# Designing a minibinder against a cytochrome c domain-containing protein

The target is a cytochrome c domain-containing protein from Alphaproteobacteria.

Target sequence: MKMRRVLATIAVLSLAQNRVLAQEMSYGETEFLASCAVCHGEDGKGHGPLAPELVRQPADLTRLSDRNGGDFPYNRVFAVIDGRYTVPGHGNREMPVWGRQFLEQDVKMYGPSGGEILTTERIHELTGYVQSIQR

Starting binder sequence: PPLPPPTAEQIAEFRAAAEAAVREHMRLVRELGLSEEEQEGIMRAMAEVLKRRHPAATQALRRAIRRYLGMDLSDDEALLYMLRLILRAMQ

Backbone model:
Amino acid sequence: MKMRRVLATIAVLSLAQNRVLAQEMSYGETEFLASCAVCHGEDGKGHGPLAPELVRQPADLTRLSDRNGGDFPYNRVFAVIDGRYTVPGHGNREMPVWGRQFLEQDVKMYGPSGGEILTTERIHELTGYVQSIQR
Amino acid sequence: PPLPPPTAEQIAEFRAAAEAAVREHMRLVRELGLSEEEQEGIMRAMAEVLKRRHPAATQALRRAIRRYLGMDLSDDEALLYMLRLILRAMQ
């Protein structure tokens, strides 16, 4: 009986009314605006408000596929954002090691396994958003 | 602030994601012998991912729970309620 109510609740959600809707920001866009845009800009072109304070110009994130023969380098972008295992080819890293920063916060909230799940998903969402803004 | 109602596709994606999350939770618990605290942490992390990825579907779930079950839950509580019911159904 309670399973039928749960399934009915899920089924009612599938019949939810479709109306003309306001835009909804994706999870990836929300994470990008919170973590990346201050340096890379809301448009991802590398001219965010903190860019003048950095030793190196932040990358133009909209040109990654173009500069990789038309293919978005998903795993490389993920690894660069994560930063825990790889330092991209520069002498220093001004970009936060987001894998470490996210994990430190997320483990406190969700424990070691839950924290890693959330951290990994946040980096996937960021990577997917960067993929979505390619020119 | 209220979000627009989710589309049918968004609801289907939400349901699939919730069921996949529960299957992964069951796998981790079975294979790793996790403590009760760690099991709960995983469930809460999965609920958070669902909330962030599917905010309109989450609000629709909360509203449906209130309307049809008479329970006035937060988004987090509604997601955990749903995930626990799915978990129970899959055992």
């Amino acid at each position: 009986m309670k399973m039928r109510r749960v399934l009915a609740t899920i089924a009612v959600l599938s019949l939810a009314q479709n109306r003309v809707l306001a835009q909804e920001m994706s999870y990836g866009e929300t994470e990008f605006l919170a973590s990346c845009a201050v340096c890379h800009g809301e448009d991802g072109k590398g001219h965010g408000p903190l860019a003048p304070e950095l030793v190196r110009q932040p990358a133009d994130l909209t040109r990654l596929s173009d500069r990789n023969g038309g293919d978005f380098p998903y795993n490389r972008v993920f690894a660069v954002i994560d930063g825990r295992y790889t330092v991209p080819g520069h002498g220093n890293r001004e970009m936060p090691v987001w894998g470490r920063q996210f994990l430190e916060q997320d483990v406190k909230m969700y424990g070691p396994s839950g924290g890693e799940i959330l951290t990994t998903e946040r980096i996937h969402e960021l990577t997917g958003y960067v993929q979505s803004i390619q020119r | 602030p209220p979000l627009p109602p989710p589309t049918a596709e968004q609801i289907a994606e939400f349901r699939a994601a919730a069921e996949a999350a529960v299957r992964e939770h069951m796998r981790l618990v079975r294979e790793l012998g996790l403590s009760e605290e760690e099991q709960e942490g995983i469930m809460r992390a999965m609920a958070e991912v669902l909330k962030r990825r599917h905010p309109a579907a989450t609000q629709a779930l909360r509203r449906a729970i209130r309307r049809y079950l008479g329970m006035d839950l937060s988004d987090d509580e509604a997601l955990l309620y749903m995930l626990r019911l799915i978990l129970r159904a899959m055992q």

Nothing here is measured in a lab: all structures and effects on binding are computed predictions.

Trial 1. Consider G41Q, which is predicted to weaken binding relative to the starting design, our first baseline. Gly41, on the binder's second helix, only grazes target Tyr110 and Gly114. With glutamine there, the binder cannot be placed reliably on the target. Glycine has no side chain, so it may allow a close approach that glutamine obstructs. The baseline stays.

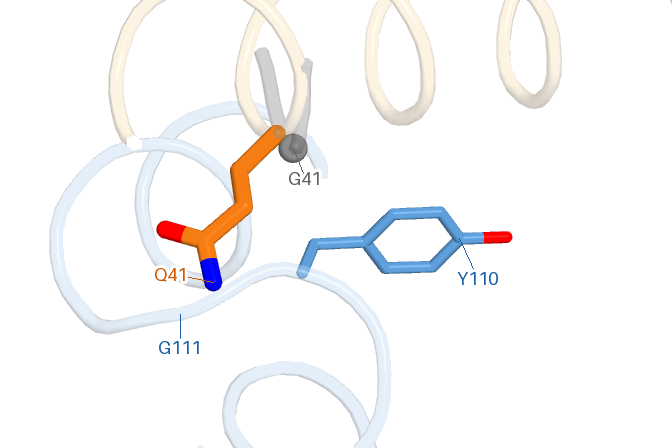
G41Q beside target Tyr110 and Gly111, with the old residue in gray, the new one in orange and the target's residues in blue. Here and below, any dashes link polar atoms that lie close in one sampled model; only those that persist from model to model count as bonds in the text.

Trial 2. Versus the baseline, the Y68E variant is predicted to bind about equally well. Tyr68, on the binder's third helix, has no consistent partner on the target, and glutamate only brushes target Arg5 and Thr9. Such a glancing approach seems to add little, even near an opposite charge. The change is not kept.

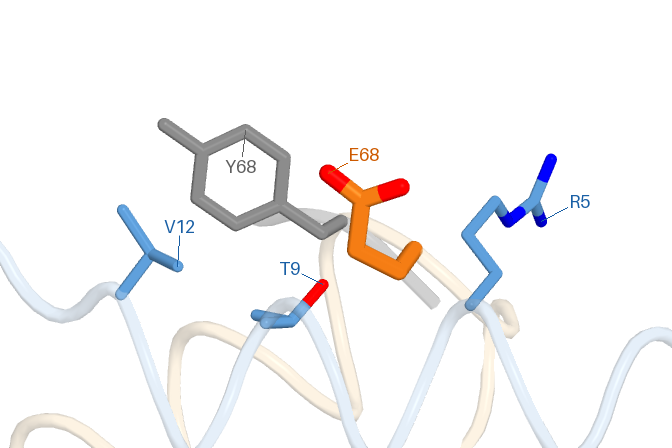
Y68E with target Arg5, Thr9 and Val12.

Trial 3. Of the baseline and the I42V variant, the better predicted binder is the variant. Valine, on the binder's second helix, rests against target Ser113 and Ile117 just as isoleucine does, while binder Leu85 gains contact with target Met3. Valine keeps the branched, hydrophobic character with one carbon fewer, which may let the helices fit together more comfortably. I42V joins the baseline.

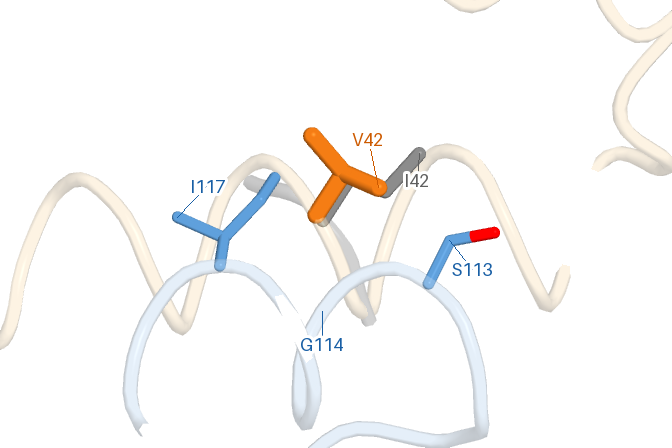
I42V with target Ser113, Gly114 and Ile117.

Trial 4. Consider L3F, L32E and R52P, which together are expected to weaken binding greatly. Binder Leu3, in a loop, and Leu32, on the first helix, only skim target Glu24 and Ser113, respectively. Binder Arg52 does more: despite sitting near the like charge of target Arg122, it lies against and hydrogen-bonds to target Tyr27 and forms a salt bridge with target Glu31. The variant has no dependable bound arrangement. Proline would remove those bonds and could kink the second helix, though its share of the damage is not isolated. All three changes are dropped.

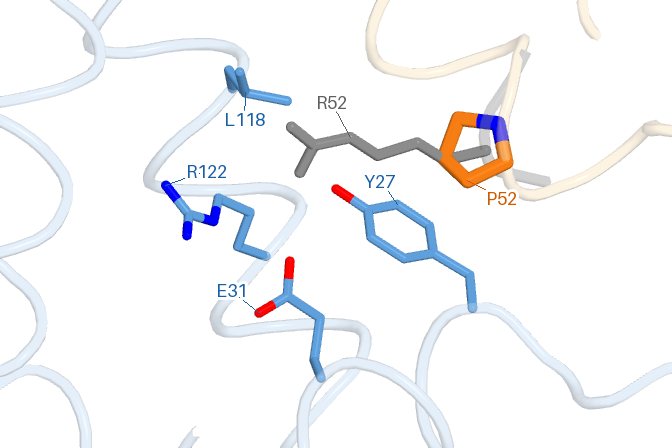
R52P, with the variant laid onto the earlier design's pose, near target Tyr27, Glu31, Leu118 and Arg122.

Trial 5. Versus the baseline, the I86Y variant is modelled as the weaker binder. Ile86, on the binder's fourth helix, nestles against target Leu7, whereas tyrosine just reaches target Ile10. Binder Ala89 also loses contact with target Met3. The larger, more polar ring probably suits this hydrophobic patch less well, and Ile86 stays.

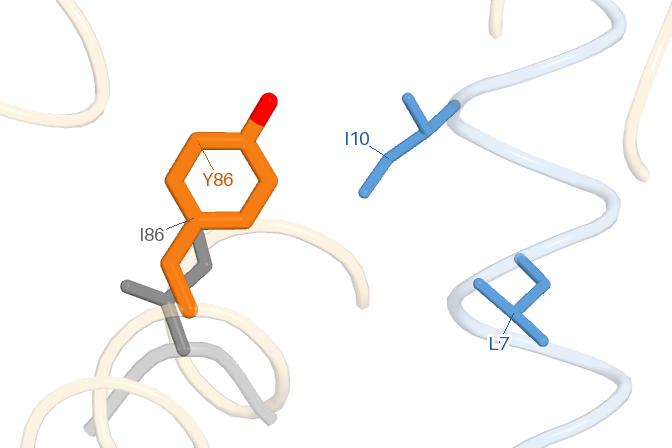
I86Y with target Leu7 and Ile10.

Trial 6. Between the baseline and the variant with A8P, R44E and A64Q, the prediction favors the baseline. Position 8, on the binder's first helix, makes no lasting contact either way. On the second helix, Glu44 keeps arginine's contact with target Tyr110 but loses its hydrogen bond to the backbone of target Met109. On the third, Gln64 meets target Leu13 where alanine meets target Ile10. The lost hydrogen bond is a plausible cause, but this trial cannot separate the changes. None is kept.

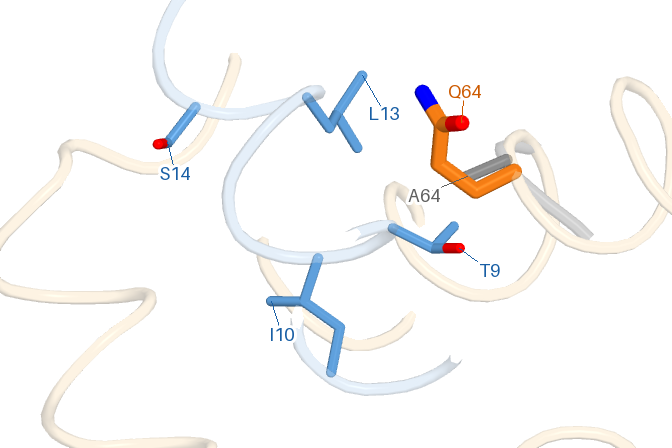
A64Q with target Thr9, Ile10, Leu13 and Ser14.

Trial 7. Consider P5E, R15F and R44W, which together worsen predicted binding. Binder Pro5, in a loop, lightly touches target Arg19, and Arg15, on the first helix, grazes target Ala8 and Ala11. The variant's placement is too uncertain to read new contacts from. Bulky tryptophan may be unable to reproduce binder Arg44's hold on target Met109 and Tyr110, although the other changes could also contribute. The baseline stands.

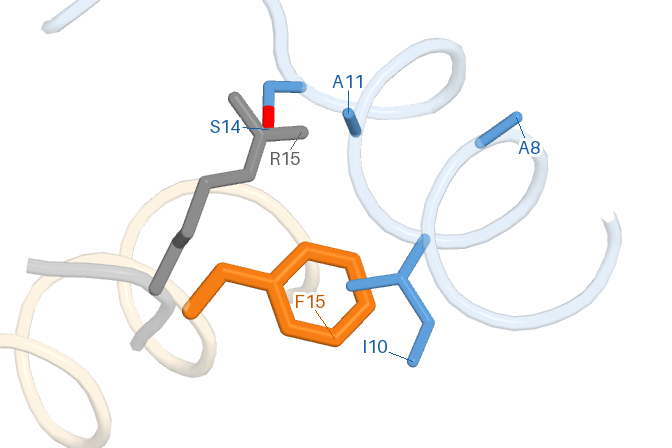
R15F with target Ala8, Ile10, Ala11 and Ser14.

Trial 8. Versus the baseline, the M46H variant is predicted to be a far stronger binder. Met46, on the binder's second helix, hardly reaches target Ile117, but histidine settles against it. The binder shifts, bringing its Ala45 onto the same residue. Binder Arg52 trades its salt bridge with target Glu31 for one with Glu125 and moves away from target Arg122, while binder Glu48 leaves target Tyr110. The compact ring may seat the helix in a way that improves both packing and charge pairing. M46H joins I42V in the baseline.

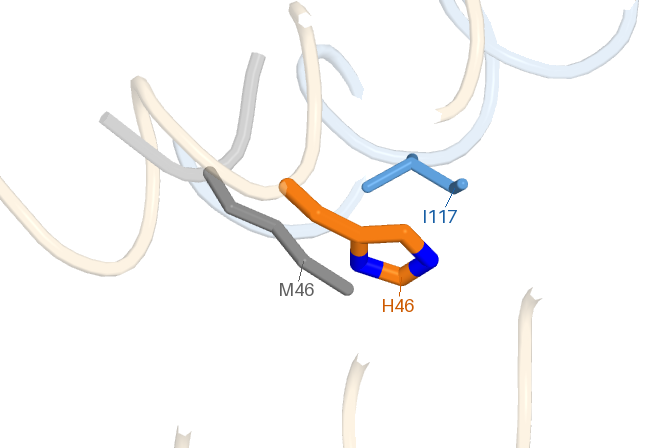
M46H with target Ile117.

Trial 9. Of the baseline and the L85H variant, the better predicted binder is the baseline, by a wide margin. At this point neither leucine nor histidine at this site on the binder's fourth helix holds a contact with the target, so direct contacts do not explain the result. The binder does shift, returning its Arg52 toward the positive charge of target Arg122. A polar ring might disturb the binder's own helix packing. Leu85 stays.

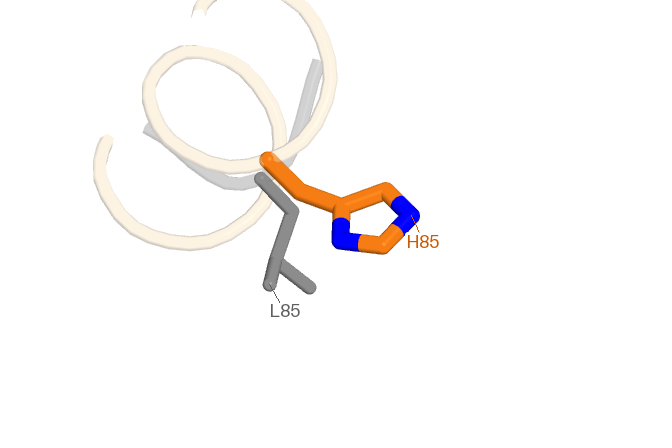
L85H, with no target residue close enough to be drawn.

Trial 10. Consider R44E on its own, which is expected to weaken binding sharply. As in trial 6, the binder's glutamate still leans on target Tyr110 but loses the hydrogen bond to the backbone of target Met109. The binder also moves: its Arg52 switches from target Glu125 back to Glu31 and nears target Arg122, while its Arg53 picks up Glu125. Arginine can donate a hydrogen bond to a backbone carbonyl and charged glutamate cannot, which suggests that this bond helps hold the helix in position. Arg44 is retained.

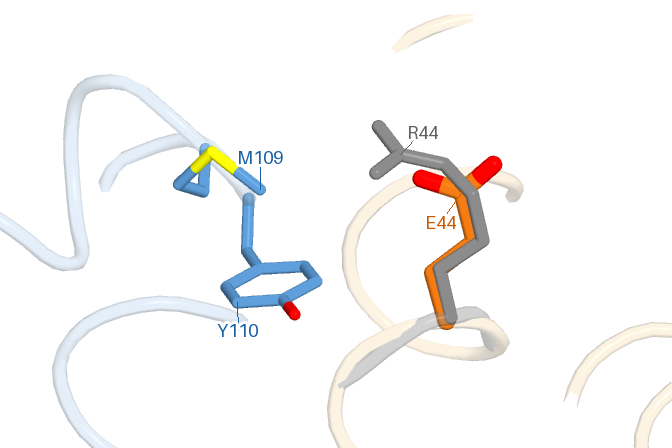
R44E, with the old binder laid onto the new pose, beside target Met109 and Tyr110.

Trial 11. Versus the baseline, the A45T variant is computed to be much the weaker binder. Ala45, on the binder's second helix, tucks against target Tyr110, Gly114 and Ile117. With threonine, no convincing bound position emerges. An alanine facing a glycine lets two helices come very close, and there is probably no room for a branched side chain. The change is dropped.

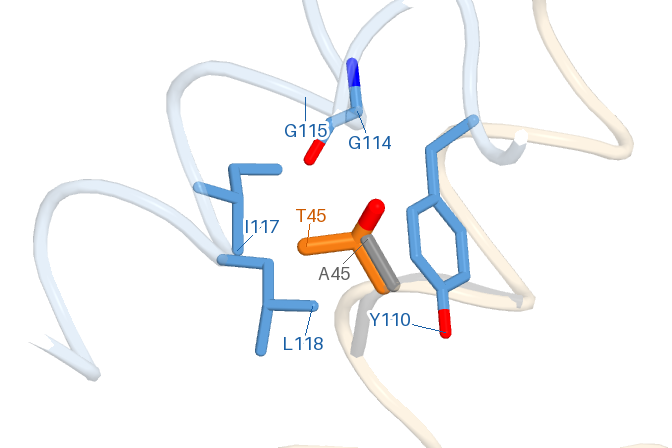
A45T, with the variant laid onto the earlier design's pose, among target Tyr110, Gly114, Ile117 and Leu118.

Trial 12. Between the baseline and the variant with R44L, A45F and V49K, the prediction strongly favors the baseline. All three sites lie on the binder's second helix, and the variant cannot be docked with confidence. Leucine cannot make Arg44's side-chain hydrogen bond, phenylalanine likely overfills the space around Ala45, and lysine replaces the compact Val49 that rests on target Glu121. Any of these could be responsible, and none is carried forward.

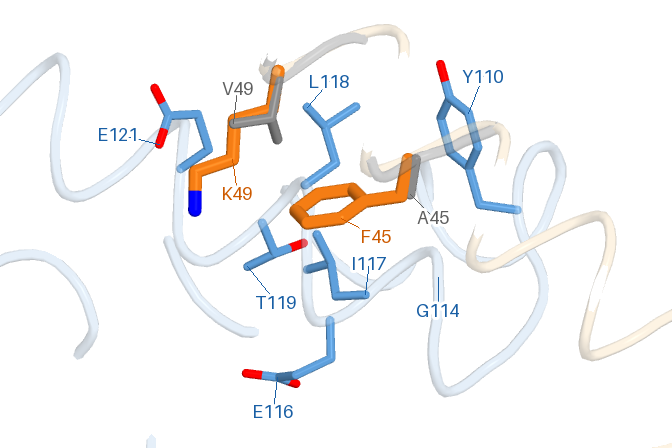
A45F and V49K, with the variant laid onto the earlier design's pose, near target Tyr110, Gly114, Ile117, Leu118 and Glu121.

Trial 13. Consider L32H, R52W and R53S, which together are predicted to weaken binding. Binder His32 loses leucine's faint touch on target Ser113. Binder Trp52 keeps contact with target Tyr27 and Leu118 and spreads onto Glu121 and Arg122, but gives up the salt bridge to target Glu125. Binder Ser53 loses arginine's packing and salt bridge with target Glu121 and merely brushes Glu125. The binder shifts, and its Leu3 meets target Glu24. The added packing apparently fails to repay the lost charge pairs, though no single change is isolated. The baseline stays.

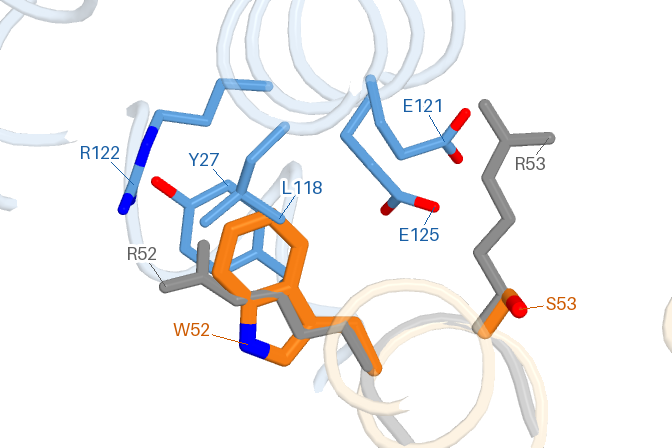
R52W and R53S, with the old binder laid onto the new pose, near target Tyr27, Leu118, Glu121, Arg122 and Glu125.

Trial 14. Versus the baseline, the V49R variant is expected to bind far more weakly. Binder Val49 lies against target Glu121, so arginine might seem to offer a salt bridge, yet the variant finds no reliable placement. The site probably has room only for a short side chain, whatever the charge opposite. That reading also fits the lysine in trial 12. Val49 stays.

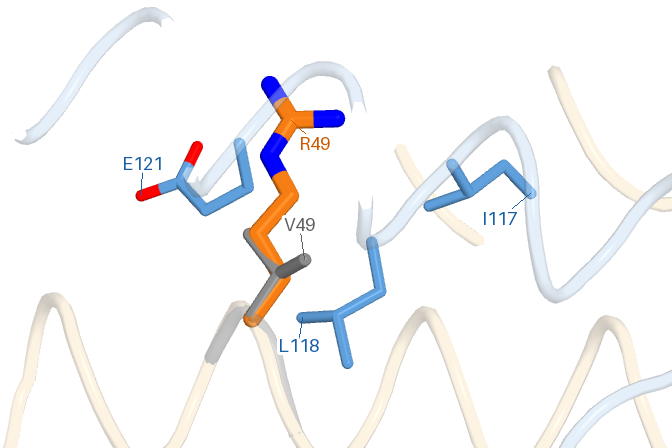
V49R, with the variant laid onto the earlier design's pose, near target Ile117, Leu118 and Glu121.

Trial 15. Of the baseline and the H46Y variant, the better modelled binder is the baseline, by far. Tyrosine still presses on target Ile117, but the binder shifts. Its Glu48 and Arg53 gain contact with target Tyr110 and Glu125, respectively, while its Arg52 loses the Glu125 salt bridge and approaches target Arg122. Touching Ile117 is evidently not enough: histidine's size and shape may position the helix better than either flexible methionine or larger tyrosine. His46 is retained.

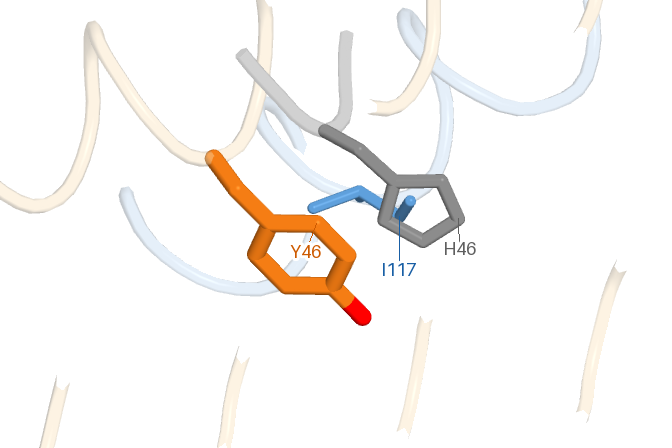
H46Y with target Ile117.

Trial 16. Consider E24D, A60L and Y68E, which together improve predicted binding. None of the three original binder residues has a steady partner on the target. In the variant the binder shifts, Asp24 on its first helix grazes target Ile117, and Leu60 on its third helix lies against target Leu15, in a loop. Binder Glu68 makes no lasting contact, in keeping with its neutral showing in trial 2. The new hydrophobic contact between leucines is a plausible explanation, but A60L is not tested alone, so the gain belongs to the set. All three changes are kept.

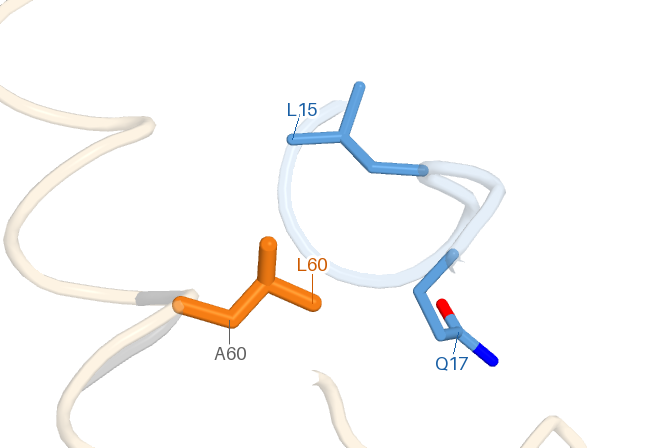
A60L, with the old binder laid onto the new pose, beside target Leu15 and Gln17.

The best design overall carries E24D, I42V, M46H, A60L and Y68E. It is predicted to bind far better than the start, and its interface is modelled with confidence.

Final binder sequence: PPLPPPTAEQIAEFRAAAEAAVRDHMRLVRELGLSEEEQEGVMRAHAEVLKRRHPAATQLLRRAIRRELGMDLSDDEALLYMLRLILRAMQ

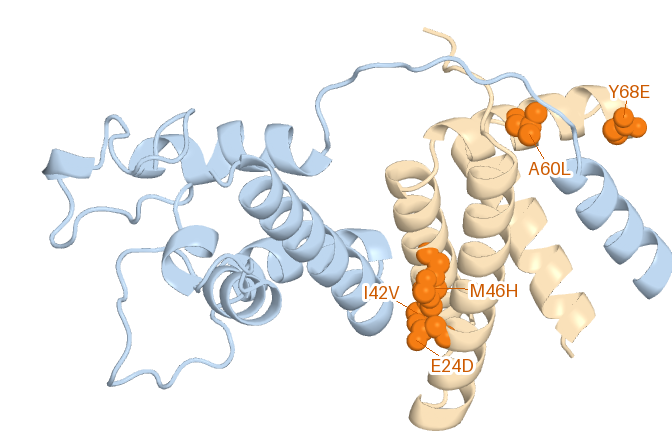
The whole final complex, with the target in pale blue, the binder in pale orange and the side chains that differ from the start as orange spheres.

For this target, the predictions favor a binder whose second helix lies closely along the target stretch from Met109 to Glu125. The middle of that binder helix does best with compact side chains: Val42 against target Ser113, Ala45 against target Tyr110, Gly114 and Ile117, and Val49 against target Glu121. Binder Glu48 rests on target Leu118, and at binder position 46, histidine is much preferred to methionine or tyrosine as the partner for target Ile117.

Arginines are favored on either side of this patch. Binder Arg44 hydrogen-bonds to the backbone of target Met109, while binder Arg52 and Arg53 pair with target Glu125 and Glu121, respectively. Arg52 also lies against target Tyr27 and Leu118, and it is near target Arg122 even in the best design, so that like charge appears tolerable. At the edges, binder Pro4 and Leu60 add hydrophobic contacts with target Leu21 and Leu15.

The predictions argue against larger side chains at binder positions 41, 45 and 49, against reversing the charge at 44, and against sets of changes that remove the arginines at 52 and 53. They also favor keeping binder Leu85 and Ile86 over the more polar rings tried there, even though both lie outside the final interface.